# A nanobody against a DUF4183 domain

The surface this nanobody covers, on a DUF4183 domain-containing protein from Bacillota, is made of strands, loops and short helical stretches. It is rich in threonine and alanine, with some tyrosines and acidic residues among them.

Target: MAIVKQFMGAERFIATIGDGTGTGATFTIPATAFTDDTGAAATAFPTAPAYYNLYLNGVLQTADTSTLTTTEVTIPDGDTLNPGVPVIIECVVN

Starting nanobody: QVQLVESGGGLVQAGGSLRLSCAASGRTISDFTVGWFRQAPGKERDIVAAINDNGDHTYYADSVKGRFTISRDNAKNTVYLQMNSLKPEDTAVYYCNAELPSKGNGPYYDSWGQGTQVTVSS

Here is the predicted structure of the unmutated complex.
Amino acid sequence: MAIVKQFMGAERFIATIGDGTGTGATFTIPATAFTDDTGAAATAFPTAPAYYNLYLNGVLQTADTSTLTTTEVTIPDGDTLNPGVPVIIECVVN
Amino acid sequence: QVQLVESGGGLVQAGGSLRLSCAASGRTISDFTVGWFRQAPGKERDIVAAINDNGDHTYYADSVKGRFTISRDNAKNTVYLQMNSLKPEDTAVYYCNAELPSKGNGPYYDSWGQGTQVTVSS
């Protein structure tokens, strides 16, 4: 068995709470509202990442506070936060 | 568990149109975010379009925006990709992917179809 170092990369996306829509359990921010690591608008989040981290106002959130698909992040009750709060999604991919 | 079957591929002249179908069985497609991906020989599998579970958010790659339209028909348990103004560079195997919303620590569940060939001749 050959040992091969696994490639792990991170893709980061930034938006604000004000970019989201909905209220309560349906508060979502579409992937297209985020800016990616190249400074361009994102089209989608990666499929099936190894994991992702959500930061709200620079504070890492536990996994139970959000869900993700390729099209959007859902943050229950995110609509109660100040619209200027930065939202960072970090997808770890291989 | 959901099974996906793509259909509607084929040979078409540049400027023509095709409609791809992704028919689901085993579970209702209404639970899933569905994406269309494509892979040309020797290239990575790239996202083309996606539609969320209730249909109110759609996403398109820049290379297909304005030419392709993704839609869902939950009553028929099917997602479509309408491809207009086709170009030779659209030639690829097209795959559909169905995914559920997942938490940051997983698990991540998705299902892929077997793919359908689209060939656009110049």

All structures and binding effects here come from computation, with no experiment behind them. Residues are numbered sequentially along each chain, not by an antibody scheme. Each variant is made from the best design so far and compared with it.

## The CDR3 backbone and the target's threonine strand

The first swap, G104V, replaces a CDR3 glycine whose backbone hydrogen-bonds to that of target Y52. Predicted affinity is much lower, and no reliable pose emerges. A branched side chain may crowd this close approach or resist a backbone shape that glycine adopts easily.

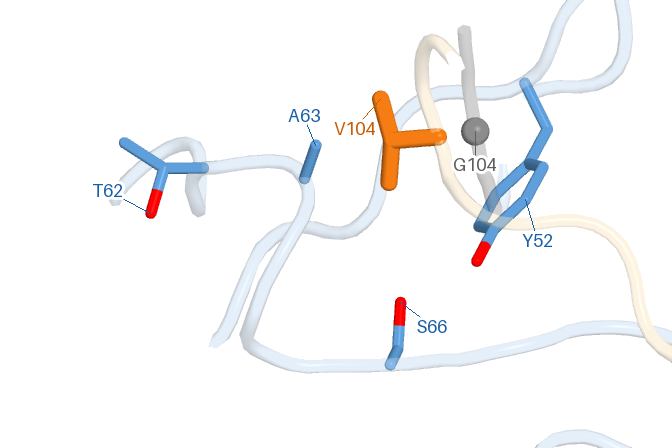
G104V beside target Y52, A63 and S66, with the old side chain gray, the new one orange and target residues blue. These views use one predicted model apiece and draw its polar contacts as dashes; the text goes by what most predictions agree on, which may be fewer bonds.

In CDR1, T33L changes a residue that rests against target T69. The calculation strongly disfavors it and cannot place the nanobody with confidence. Leucine probably adds bulk without offering a hydrogen bond to the polar groups nearby.

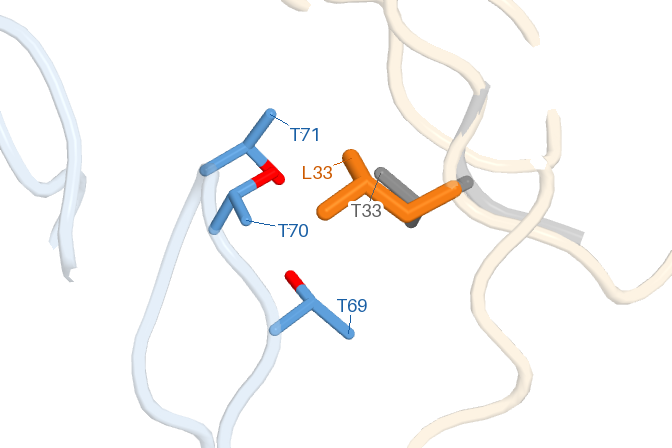
T33L laid onto the earlier design's pose, with target T69, T70 and T71.

A50T enlarges a CDR2 alanine that only grazes target T71. The result is a large predicted loss, with no dependable pose. So light a contact explains little, though there may be no room for a larger residue.

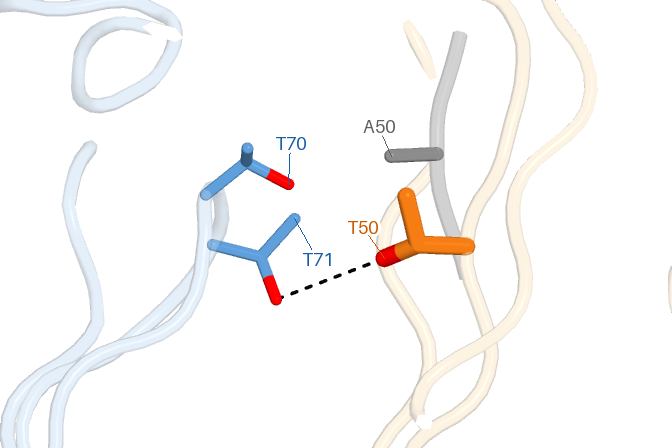
A50T near target T70 and T71.

G104N puts a polar side chain on the glycine that pairs with target Y52. It is predicted to impair binding severely, leaving the pose uncertain. Since valine and asparagine fare alike, the position probably needs glycine's small size or flexibility.

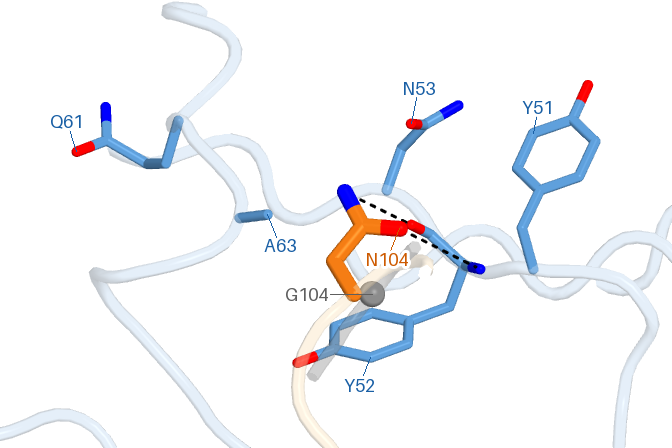
G104N with target Y51, Y52, N53 and A63.

## The face opposite CDR1 and CDR2

Binder N52 hydrogen-bonds to target E72, and N52D turns its amide into an acid. Predicted affinity falls sharply, and no convincing complex forms. The swap likely trades a hydrogen-bond donor for charge repulsion, where binder D53 already lies close to the same glutamate.

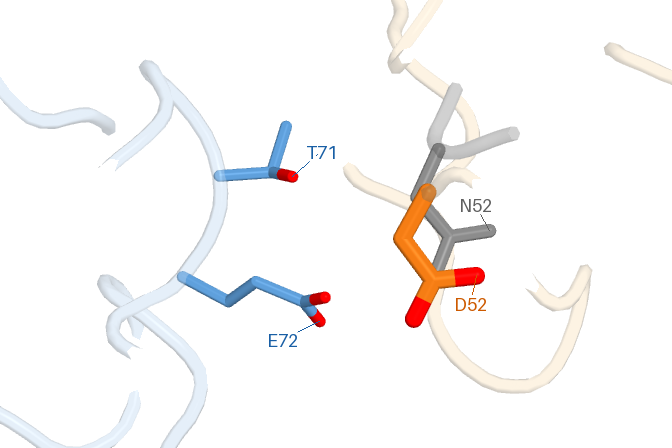
N52D beside target T71 and E72.

Y59W replaces a CDR2 tyrosine that lies against target P30, A31, T32 and T71 and hydrogen-bonds to the T71 backbone. This variant is heavily disfavored by the calculation. With no trustworthy pose, one can only infer that the larger indole fits poorly.

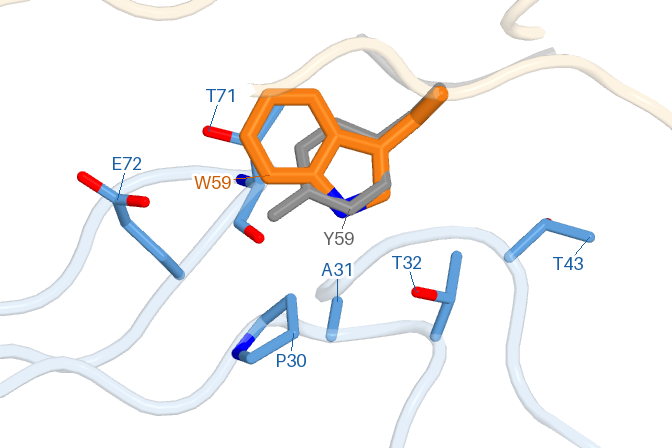
Y59W among target P30, A31, T32 and T71.

H57K exchanges a CDR2 histidine that hydrogen-bonds to target E72. Predicted affinity is higher, and the swap is carried forward. The lysine forms a salt bridge with E72 and a hydrogen bond to target T28, so a full positive charge plausibly suits this acidic spot. Elsewhere, binder Y59 leaves target P30 and gains a hydrogen bond to the target's T43 backbone, while framework W112 settles against target T47.

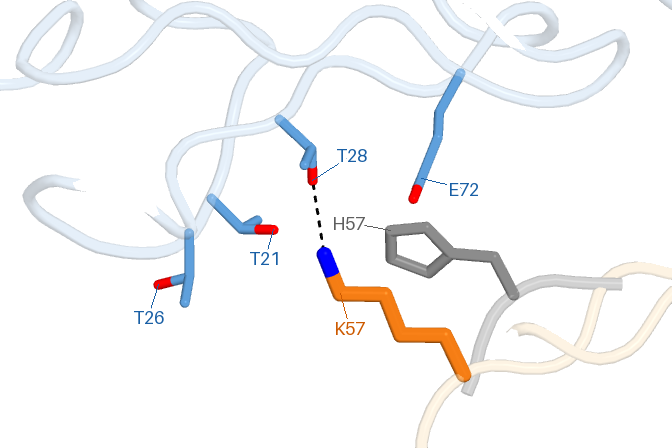
H57K with target T26, T28 and E72.

With K57 in place, binder T33 only brushes target T69 and T71, and T33Y gives it an aromatic ring. This brings a predicted gain and joins K57 in the best design so far. The tyrosine packs against target T69 and E72 and hydrogen-bonds to E72. It seems to fill the gap while providing a polar tip that leucine lacked.

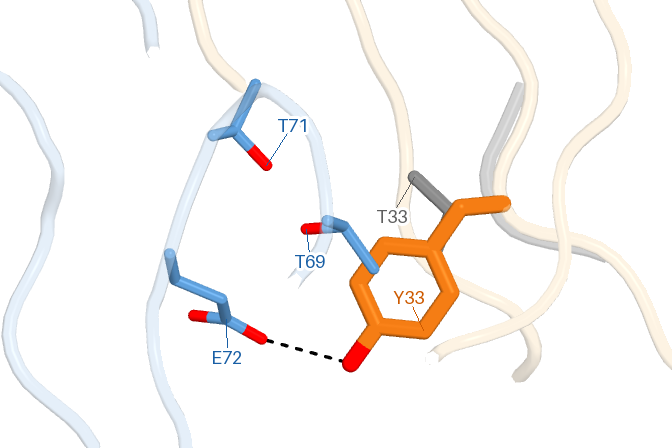
T33Y with target T69, T71 and E72.

## CDR3 along target L68 to T70

S102N alters a binder serine whose backbone pairs with that of target L68. The calculation disfavors it, and serine stays. The pairing survives and binder P101 gains contact with target T67, but binder Y108 loses the hydrogen bond it makes to the target's Y52 backbone. The larger side chain may shift the rest of the loop.

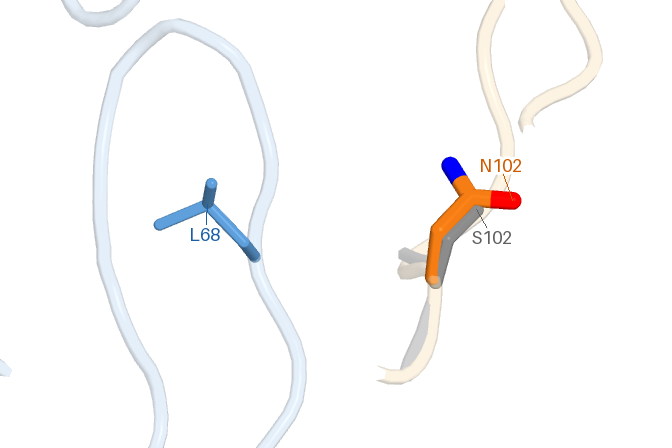
S102N next to target L68.

Binder L100, changed in L100P, makes only glancing contact with target L68 and T69. The predicted loss is large, and the pose is unresolved. Those contacts hardly account for it. Proline removes a backbone NH and, placed just before binder P101, may stiffen CDR3 in an unsuitable shape.

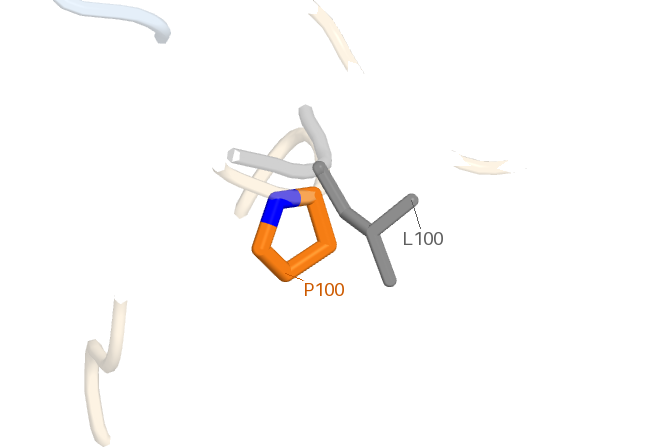
L100P, with no target residue close enough to be drawn.

E99N shortens a binder glutamate that lies against target T69 and T70 and hydrogen-bonds to both the side chain and backbone of T70. Predicted affinity is far lower, with no credible placement. Asparagine, shorter and uncharged, probably cannot reproduce those bonds.

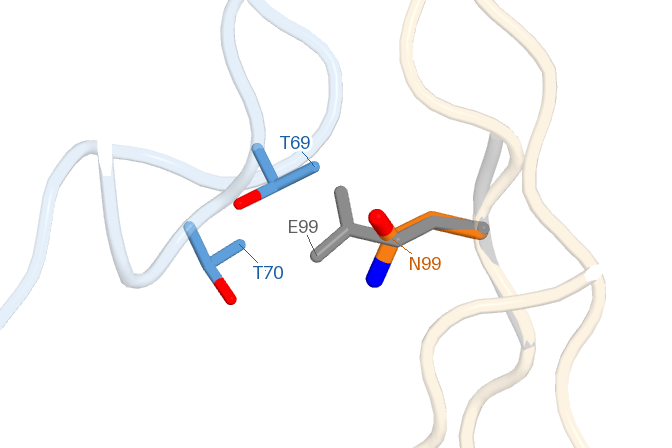
E99N superposed on the earlier design's pose, with target T69 and T70.

## Tyrosines on either side of the interface

Y59F removes the hydroxyl from a binder tyrosine that now contacts target T32 and T71 and hydrogen-bonds to the target's T43 backbone. Predicted affinity is essentially unchanged, and tyrosine is retained. Phenylalanine keeps the packing without the hydrogen bond. Taken with Y59W, this suggests that ring size matters more than the hydroxyl.

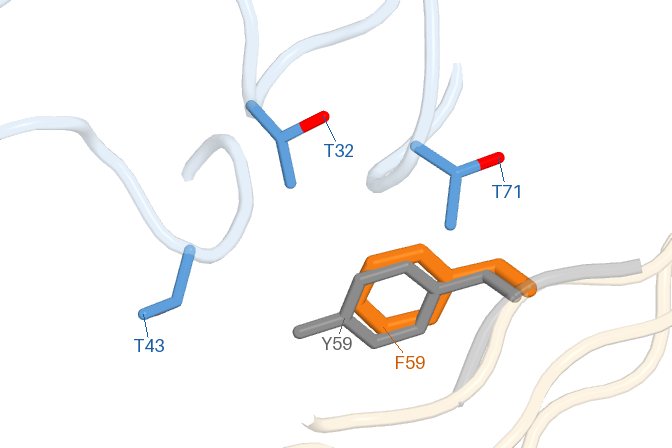
Y59F with target T32, T43 and T71.

Y108L replaces a CDR3 tyrosine that sits against target A48, P49, Y51 and Y52 and hydrogen-bonds to the Y52 backbone. Binding is predicted to suffer greatly, and no firm pose is found. Leucine gives up both the broad ring and the hydroxyl, so their contributions cannot be separated.

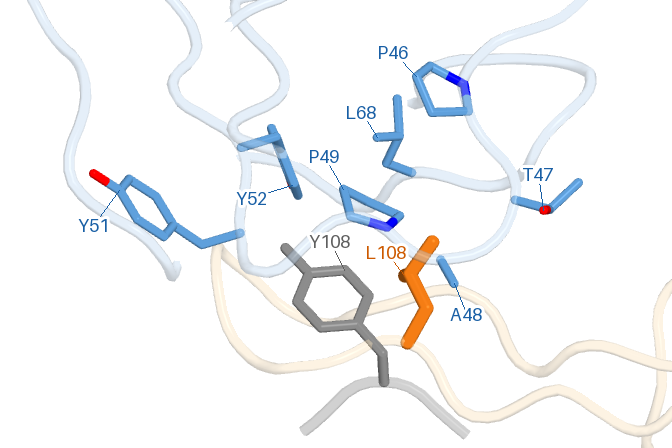
Y108L among target A48, P49, Y51 and Y52.

## Around target E72

K57R changes the binder lysine that forms a salt bridge with target E72 and a hydrogen bond with target T28. The calculation favors it, so R57 joins Y33 in the best design so far. Arginine drops the T28 bond but keeps the salt bridge and also packs against E72. Its flat guanidinium group may engage the glutamate more fully.

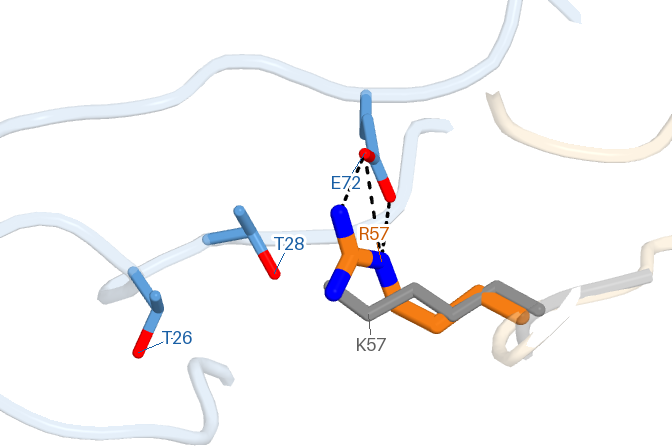
K57R with target T26, T28 and E72.

Y33R puts arginine in place of the binder tyrosine that covers target T69 and E72 and hydrogen-bonds to E72. A large predicted loss follows. The arginine packs against and hydrogen-bonds to target T69 and T71, but no longer engages E72. Proximity to an acid apparently does not ensure a salt bridge, and these threonine contacts seem a poor substitute for the ring's.

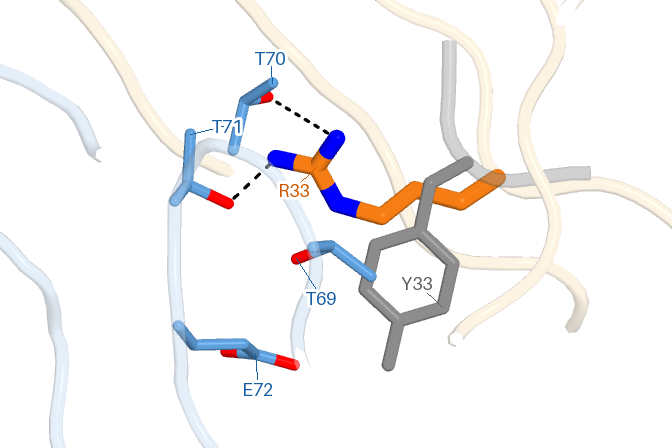
Y33R with target T69, T71 and E72.

## The CDR3 tip and the CDR2 edge

S102V places a branched, nonpolar side chain on the binder residue paired with the backbone of target L68. Predicted affinity is much lower. As with asparagine, the pairing persists while binder Y108 loses its hydrogen bond to target Y52. Serine may help shape the loop, although the contacts do not explain why valine costs more.

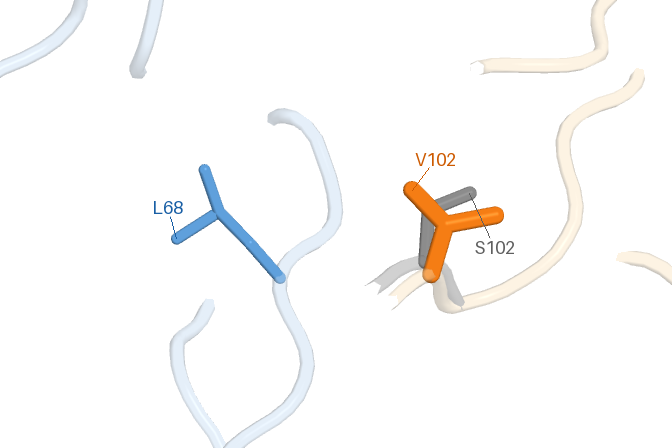
S102V next to target L68.

Binder K103 lies along target A63 and D64, and K103V shortens it and removes its charge. The variant is strongly disfavored by the calculation. Valine only skims target Y52, A63 and S66, and binder Y108 again loses its hydrogen bond to Y52. Lysine's reach, and perhaps its charge near D64, probably steadies the loop.

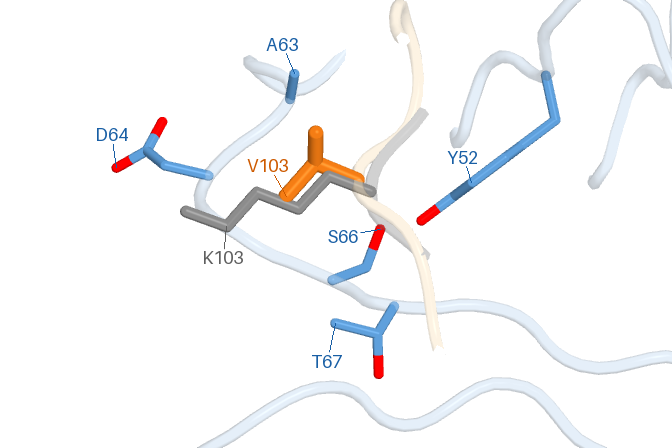
K103V with target Y52, A63, D64 and S66.

R57L replaces the binder arginine that packs against target E72 and forms a salt bridge with it. This is predicted to impair binding greatly, and no pose is well supported. Leucine can neither donate a hydrogen bond nor balance the charge, consistent with histidine, lysine and arginine all ranking above it.

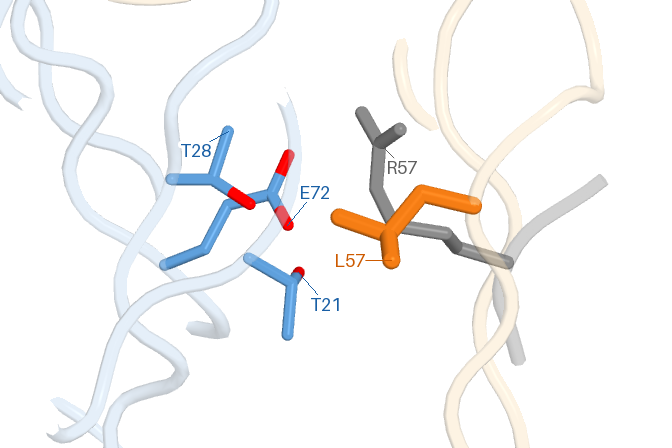
R57L with target T21, T28 and E72.

## What this surface asks of a binder

The best design overall carries T33Y/H57R: QVQLVESGGGLVQAGGSLRLSCAASGRTISDFYVGWFRQAPGKERDIVAAINDNGDRTYYADSVKGRFTISRDNAKNTVYLQMNSLKPEDTAVYYCNAELPSKGNGPYYDSWGQGTQVTVSS

Its predicted affinity is much higher than that of the starting nanobody, though the modelled interface is only moderately confident.

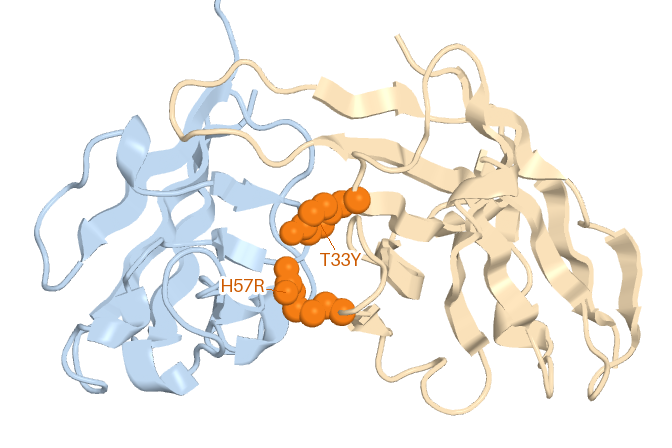
The whole final complex, with the target pale blue, the binder pale orange and the side chains that differ from the start as orange spheres.

The predictions favor surrounding target E72 with complementary groups: a positive side chain at binder position 57, preferably arginine, and tyrosine at 33. They disfavor leucine at either position, arginine at 33 and an acid at 52. Position 59 accepts tyrosine or phenylalanine against target T32 and T71, but not tryptophan, and position 50 prefers alanine to threonine.

In CDR3, the calculation favors keeping the starting residues. Binder E99 supplies hydrogen bonds to target T70, the long K103 reaches target A63 and D64, and the Y108 ring spans target A48, P49, Y51 and Y52. The small S102 and G104 pair with the backbones of target L68 and Y52. The changes to avoid are added bulk at 102 or 104, shorter side chains at 99, 103 or 108, and proline at 100.